Side-chain changes in a minibinder against an FDX-ACB domain

The target is the FDX-ACB domain of the phenylalanine--tRNA ligase beta subunit from Bacteroides fragilis. The binding site consists of an exposed strand edge, the loop after it, and a neighbouring patch of aromatic and aliphatic side chains.

Target sequence: SKFPAVKRDLALLLDKKVQFAEIEKIAYETEKKLLKEVSLFDVYEGKNLEAGKKSYAVSFLLQDESQTLNDKMIDKIMSKLVKNLEDKLGAKLR

Starting minibinder, 83 residues: NKELDGKYPRVTIEIRNDGRGWRYTALNPSPAVTPEFYIDLDEVAKLKDIKLLKKAFKKYGFINIEVEKPDEHTLIFTAYKKQ

The two are predicted to dock like this:
Amino acid sequence: SKFPAVKRDLALLLDKKVQFAEIEKIAYETEKKLLKEVSLFDVYEGKNLEAGKKSYAVSFLLQDESQTLNDKMIDKIMSKLVKNLEDKLGAKLR
Amino acid sequence: NKELDGKYPRVTIEIRNDGRGWRYTALNPSPAVTPEFYIDLDEVAKLKDIKLLKKAFKKYGFINIEVEKPDEHTLIFTAYKKQ
């Protein structure tokens, strides 16, 4: 592609039973066109978190083949991702 | 490994446990490799039983597993994800 990709990360507080595959499914359903990759790159479970919780760091690669994404477009996509993850999985943004 | 390079994604994973919690970090993340392979890590990730950790990795399709233990609290896995 001749337009740059943009990478944005979320730190999510989750119930331990939530699987990464559920996050992937929701993410691709939320943004079918511009979301190109979803990666889990950090997992933490420990005393700094509420019991029964874990923390995932998830990276989202966004790209439009027809234009350079601006901050407004990126922010809209990321807000929608956060809302759906909160609503469907009980995720909390850290 | 020259034979596996280019055929399967190669990943490097750091696992740390300092008695206060667990951290798993993919040092070269890949969308083809997003492990949800947690077993009872409290026992395995005391970092004293590398054989059990390798067994868990093998269960989830990792091959050619190399393990480094740079300190008492850290393991570094390098492996290829076959599927």

All structures and binding effects described here are computed, and none has been measured in a laboratory.

In the starting model, the binder's second strand runs along the target's strand edge. Binder W22, Y24 and A26 form backbone hydrogen bonds with target E45, V43 and F41, respectively, while the binder's first helix reaches target F20 and Y56. Each round alters the current lead, the best design so far, and is compared with it.

Round 1. What happens when the binder changes G to E at position 19, in a loop, along with W to L at position 22 and Y to V at position 24, in the second strand?

Result: Predicted affinity is about the same, so the starting design remains the lead. Both strand positions keep their backbone bonds, and position 19 still only grazes target K47. Position 24 stops packing against target V43, but the binder shifts, bringing its P35 against target F20 and its Y38 against target L40. These gains may offset the loss.

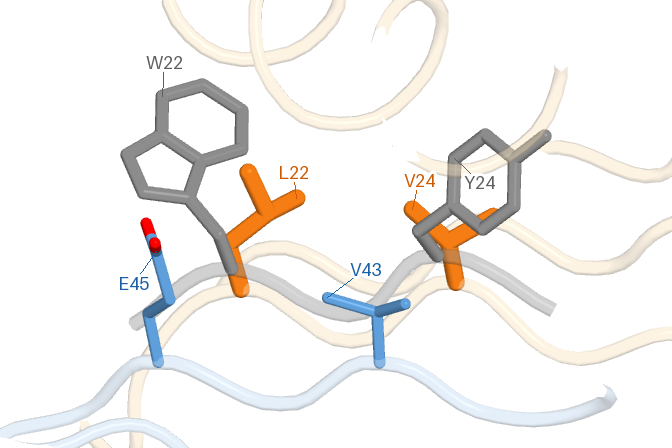
W to L at position 22 and Y to V at position 24 beside target V43 and E45, with old side chains gray, new ones orange and target residues blue. Dashes in these pictures mark polar contacts in a single prediction; a bond that most other predictions lack is treated as absent in the text.

Round 2. How does the design fare with Y to V at position 24, A to P at position 26 and, in the first helix, Y to F at position 38?

Result: The combination is predicted to destabilize the complex greatly and is dropped. The binder can no longer be placed reliably on the target. Proline lacks an amide hydrogen and could disrupt the backbone pairing of binder A26 with target F41, which makes it the likeliest cause, though it is not tested alone.

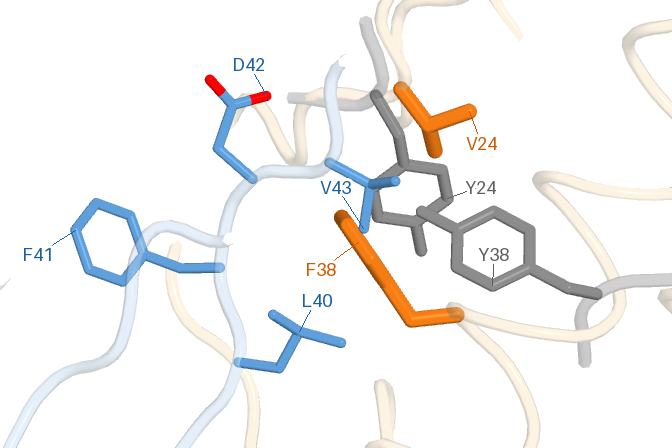
Y to F at position 38 and Y to V at position 24 near target L40, F41, D42 and V43, with the old binder overlaid on the new pose.

Round 3. What does R to V at position 23, in the second strand, do by itself?

Result: A large reduction in affinity is expected, and the lead stands. Binder R23 lies against target D42 and Y44 and forms a salt bridge with that aspartate. With valine, the model finds no dependable binding arrangement. The short, uncharged side chain probably replaces neither the packing nor the charge pair.

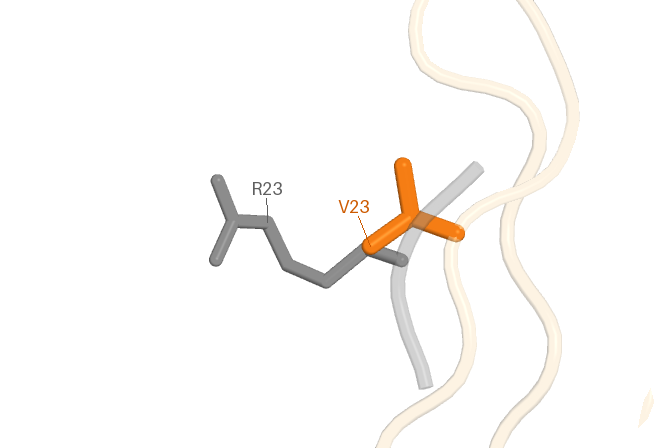
R to V at position 23, with the old binder superimposed on the new pose.

Round 4. What follows from W to L at position 22 and Y to V at position 24, joined by I to E at position 39 in the first helix?

Result: These changes are expected to enhance affinity, and all three enter the lead. Binder I39 has no consistent target contact, whereas E39 hydrogen bonds to target Y56 and the backbone of target F20. The strand keeps its pairing as the binder shifts. Its P35 meets target F20, and its Y38 packs against target L40 and bonds to the backbone of target F41. Since the same strand changes bring no gain in round 1, the glutamate, a good hydrogen bond acceptor, probably makes the difference.

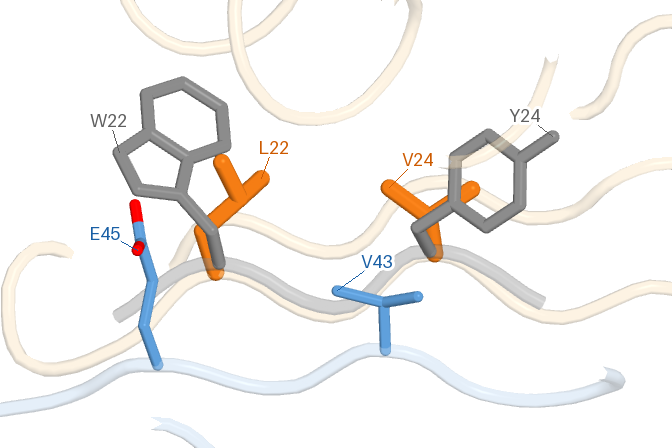
W to L at position 22 and Y to V at position 24, with target V43 and E45.

Round 5. What is the effect of R to L at position 23, with Y to F at position 38 and D to W at position 42 in the helix?

Result: The predicted stability of the complex hardly moves, and none is kept. Binder L23 loses the salt bridge to target D42 but still rests on target Y44, which may be why it is tolerated here when valine in round 3 is not. Binder F38 retains its packing without the hydrogen bond to target F41. Binder W42 spreads across target V43, E45 and K54 and removes a negative charge near E45, perhaps compensating for those losses.

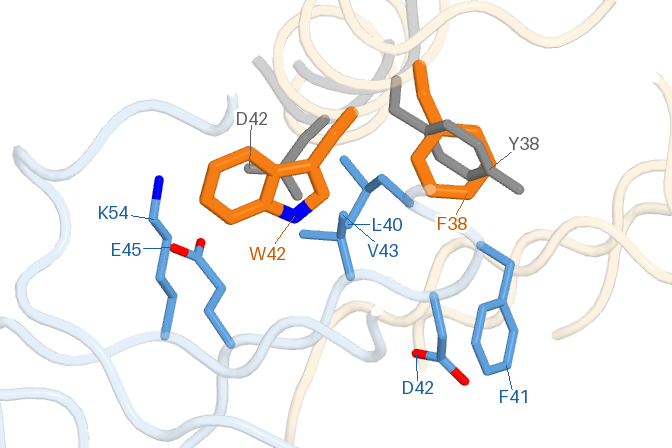
Y to F at position 38 and D to W at position 42, with target L40, F41, D42, V43, E45 and K54.

Round 6. How does the complex respond to R to E at position 20, in the loop, and D to A at position 42?

Result: The pair is predicted to stabilize the complex and is carried forward. Position 20 keeps its backbone bond to target K47. Binder D42 packs against target V43 but puts a negative charge near target E45, while alanine only brushes V43 and is neutral. Relief of that repulsion is a plausible explanation, although binder E43 now approaches the same glutamate and the two changes are not separated here.

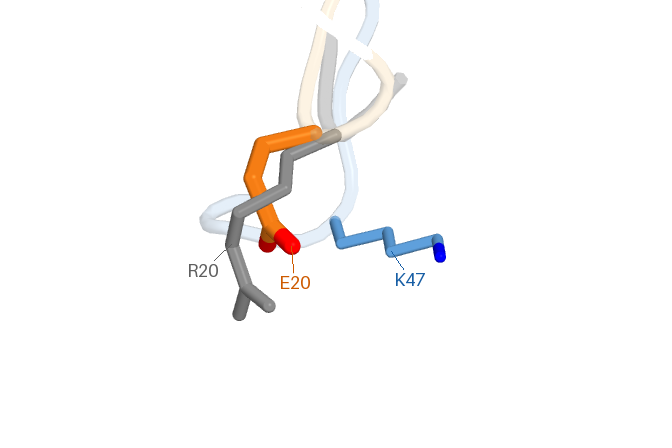
R to E at position 20, with target K47.

Round 7. What comes of T to I at position 25, in the second strand?

Result: Isoleucine is expected to reduce affinity, so threonine stays. Binder T25 both touches target D42 and hydrogen bonds to it. Isoleucine keeps only the packing, which probably leaves the carboxylate short of a polar partner. Binder R23 also ends up near another positive charge, target R94.

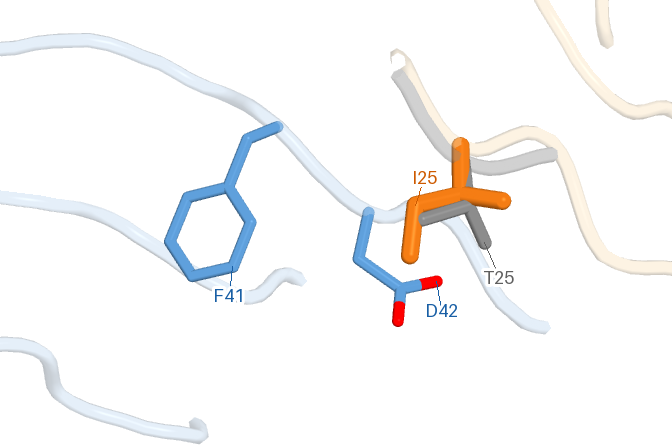
T to I at position 25, with target F41 and D42.

Round 8. What if the binder takes E to D at position 20, G to V at position 21 and V to I at position 24?

Result: A strong destabilization of the complex is predicted, and the set is discarded. Binder D20 gains a salt bridge with target K47, and I24 keeps its backbone bond. Binder G21 only skims target Y44, E45 and G46, whereas valine presses against Y44. Meanwhile binder Y38 loses its hold on target F41 and bonds to the backbone of target L40 instead. Added bulk at position 21 may disturb how the binder sits, but the contacts do not clearly explain so large a loss.

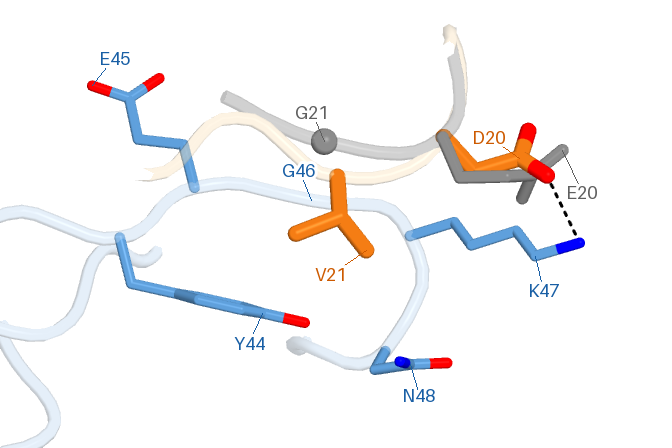
E to D at position 20 and G to V at position 21, with target Y44, E45, G46, K47 and N48.

Round 9. How do R to V at position 23 and Y to K at position 38 act together?

Result: They are expected to reduce affinity sharply, leaving the current lead in place. The binder's position becomes uncertain. Valine at 23 has that effect alone in round 3, so the lysine's share is unknown, though a charge seems ill suited to target L40, F41 and V43, where the tyrosine packs.

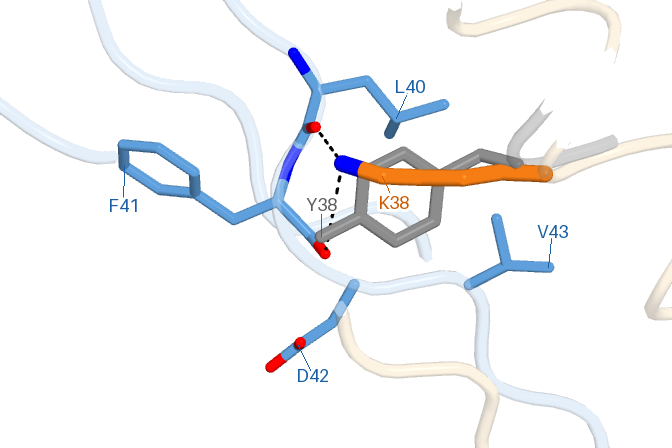
Y to K at position 38, with target L40, F41, D42 and V43.

Round 10. What results from E to D at position 20, T to K at position 25 and E to M at position 39?

Result: Affinity is expected to stay roughly level, and the lead is unchanged. Binder K25 touches target D42 without the threonine's hydrogen bond. Binder M39 trades the bonds to target F20 and Y56 for nonpolar contact with target V43 and Y56. That packing, a salt bridge from binder D20 to target K47, and new contact between binder P29 and target F41 may balance the missing bonds.

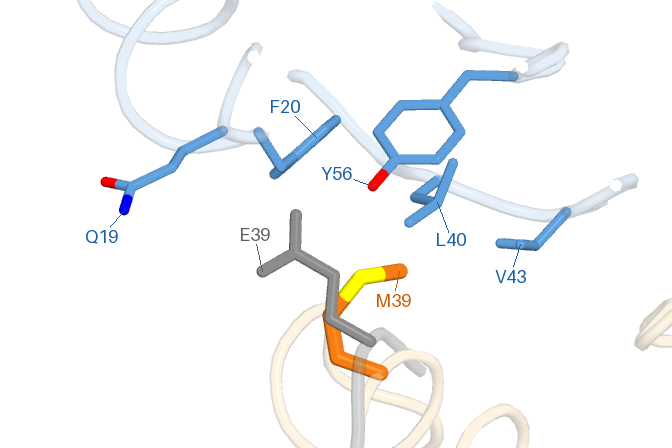
E to M at position 39, with target Q19, F20, L40, V43 and Y56.

Round 11. What does E to D at position 20 do alone?

Result: The complex is predicted to be about as stable as before, so E20 is retained. The backbone bond to target K47 persists, and binder G19 adds another. The salt bridge of rounds 8 and 10 is absent, suggesting that it is not a dependable feature of aspartate here.

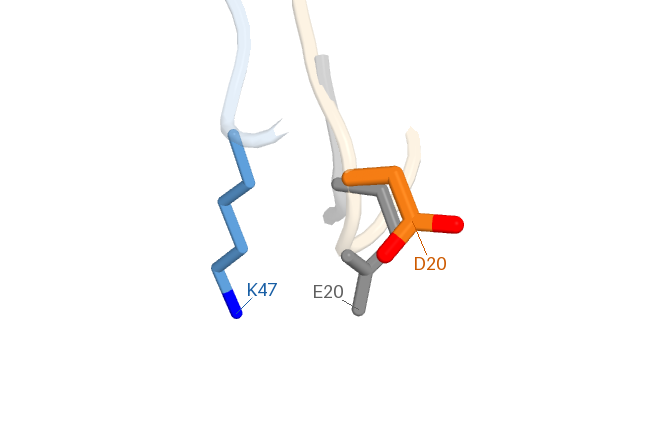
E to D at position 20, with target K47.

Round 12. How does the strand take G to W at position 21, L to D at position 22 and T to R at position 25?

Result: This set is predicted to destabilize the complex severely and is not adopted. Binder W21 leans on target Y44, D22 keeps the backbone bond to target E45, and R25 meets target D42 without a hydrogen bond. Binder R23 loses contact with target Y44, and binder A26 unpairs from target F41. As in round 8, replacing G21 accompanies lost contacts farther away, which suggests crowding, although the other changes may contribute.

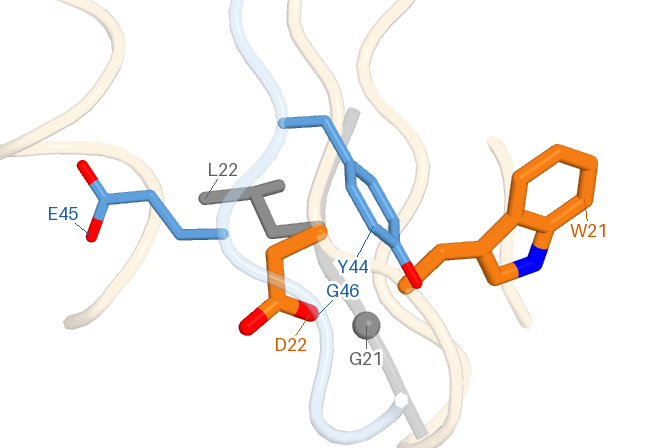
L to D at position 22 and G to W at position 21, with target Y44, E45 and G46.

Round 13. What happens with V to I at position 24, plus P to A at position 35 and Y to V at position 38 in the helix?

Result: Together they are expected to enhance affinity greatly, and this design becomes the current lead. Binder I24 keeps the backbone bond to target V43, and A35 covers target F20 and L40 as proline does. Binder V38 still packs against target L40 and V43 but gives up target F41, which binder A26 now packs against. Binder T25 loses its packing on target D42 but keeps the hydrogen bond. Smaller helix side chains may let helix and strand settle better on the target, though the contacts alone do not account for the size of the gain.

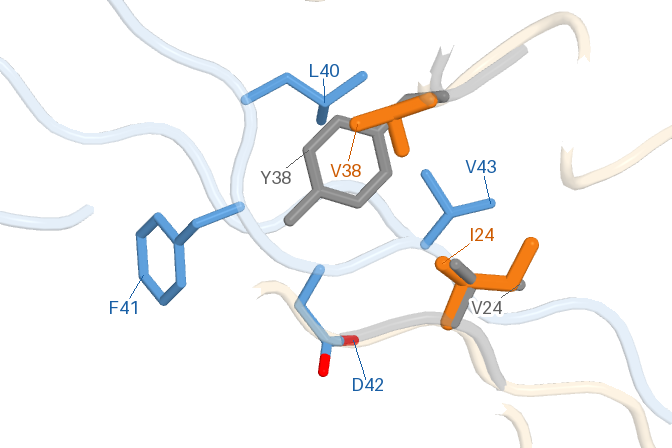
Y to V at position 38 and V to I at position 24, with target L40, F41, D42 and V43.

Round 14. How does T to I at position 25 behave in this setting?

Result: It is again predicted to destabilize the complex and is set aside. The hydrogen bond to target D42 disappears, isoleucine makes only glancing contact with target F41 and D42, and binder R23 stops packing against that aspartate. The same outcome in two backgrounds supports a role for the threonine hydroxyl.

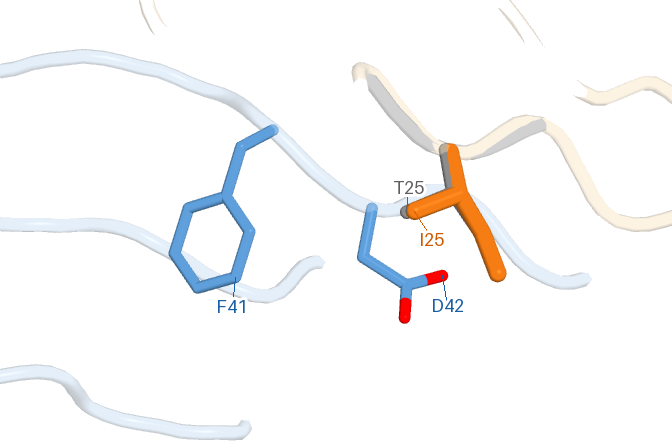
T to I at position 25, beside target F41 and D42.

Round 15. What is the effect of I to V at position 24?

Result: A slight enhancement of affinity is expected, and valine joins the lead. The backbone bond to target V43 is unchanged. Binder A42 takes over from V38 in packing against target V43, and binder E39 stops packing against target F20. These small shifts offer no clear explanation. The outcome does imply that the gain in round 13 comes from one or both helix changes.

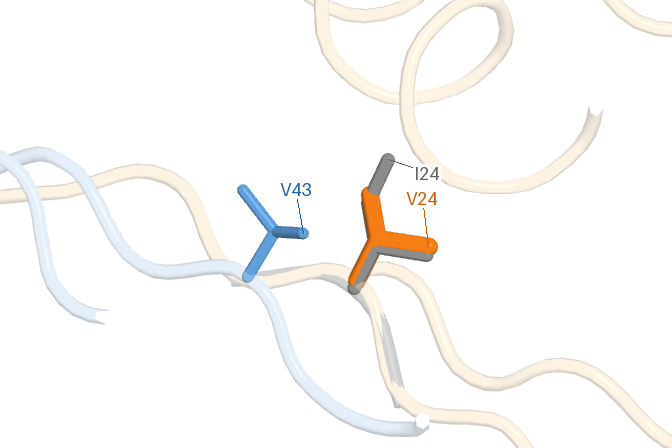
I to V at position 24, with target V43.

Round 16. What does a charge reversal, E to R at position 20, do?

Result: Expected affinity is essentially unchanged, and glutamate stays. Either residue bonds to target K47 through the backbone, so the side chain's charge appears to matter little. Binder V38 also regains contact with target V43. By inference, the gain in round 6 owes more to replacing binder D42.

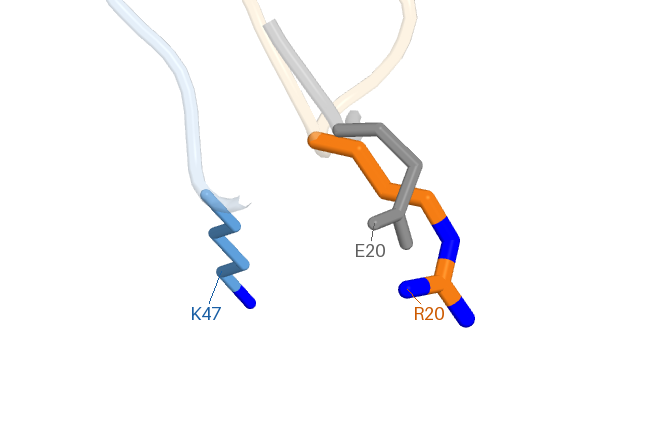
E to R at position 20, with target K47.

Round 17. What follows from T to V at position 25?

Result: Valine is predicted to destabilize the complex slightly and is not kept. It has nearly the shape of threonine, with a methyl in place of the hydroxyl, and it packs against target D42 without the hydrogen bond. Packing on target V43 also passes from binder A42 to V38. The missing bond is the likely source of the small cost.

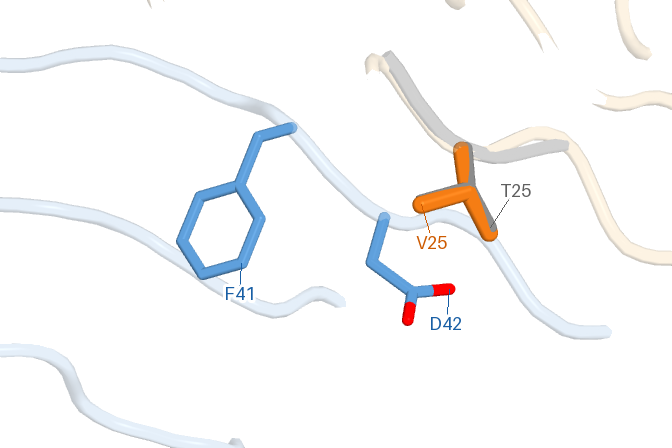
T to V at position 25, with target F41 and D42.

The best design overall comes from round 15. Its interface is modelled with confidence, and it is expected to bind far more strongly than the start. It carries R to E at position 20, W to L at position 22, Y to V at position 24, P to A at position 35, Y to V at position 38, I to E at position 39 and D to A at position 42.

Final sequence: NKELDGKYPRVTIEIRNDGEGLRVTALNPSPAVTAEFVEDLAEVAKLKDIKLLKKAFKKYGFINIEVEKPDEHTLIFTAYKKQ

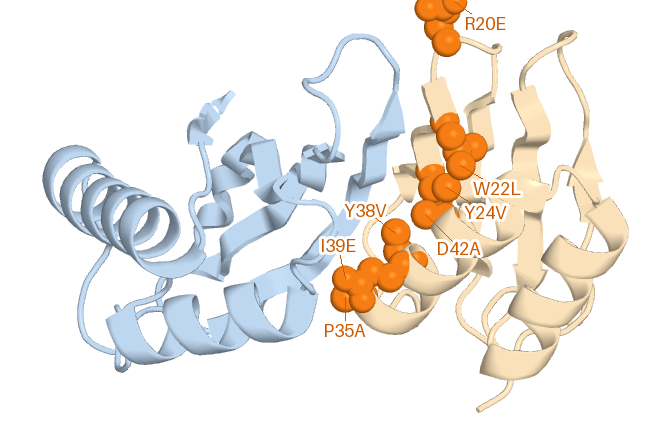
The whole final complex, with the target pale blue, the binder pale orange and side chains that differ from the start as orange spheres.

For this target, the predictions favor a binder whose backbone at positions 20, 22, 24 and 26 pairs with target K47, E45, V43 and F41. Position 20 accepts either charge, leucine serves at 22, valine has a slight edge over isoleucine at 24, and alanine fits at 26. Between them, the models favor glycine at 21, a side chain at 23 long enough to reach target Y44, and threonine at 25 to hydrogen bond with target D42. Arginine at 23 adds a salt bridge to that same aspartate.

On the helix, the predictions favor small nonpolar residues at 35, 38 and 42, taken together, facing target F20, L40 and V43. Glutamate at 39 suits target Y56 and the backbone of target F20, although methionine is tolerated in one combination. The clearest things to avoid are valine at 23 and isoleucine or, less so, valine at 25. On the weaker evidence of combined changes, the predictions also disfavor bulk at 21, proline at 26 and a negative charge at binder position 42 beside target E45.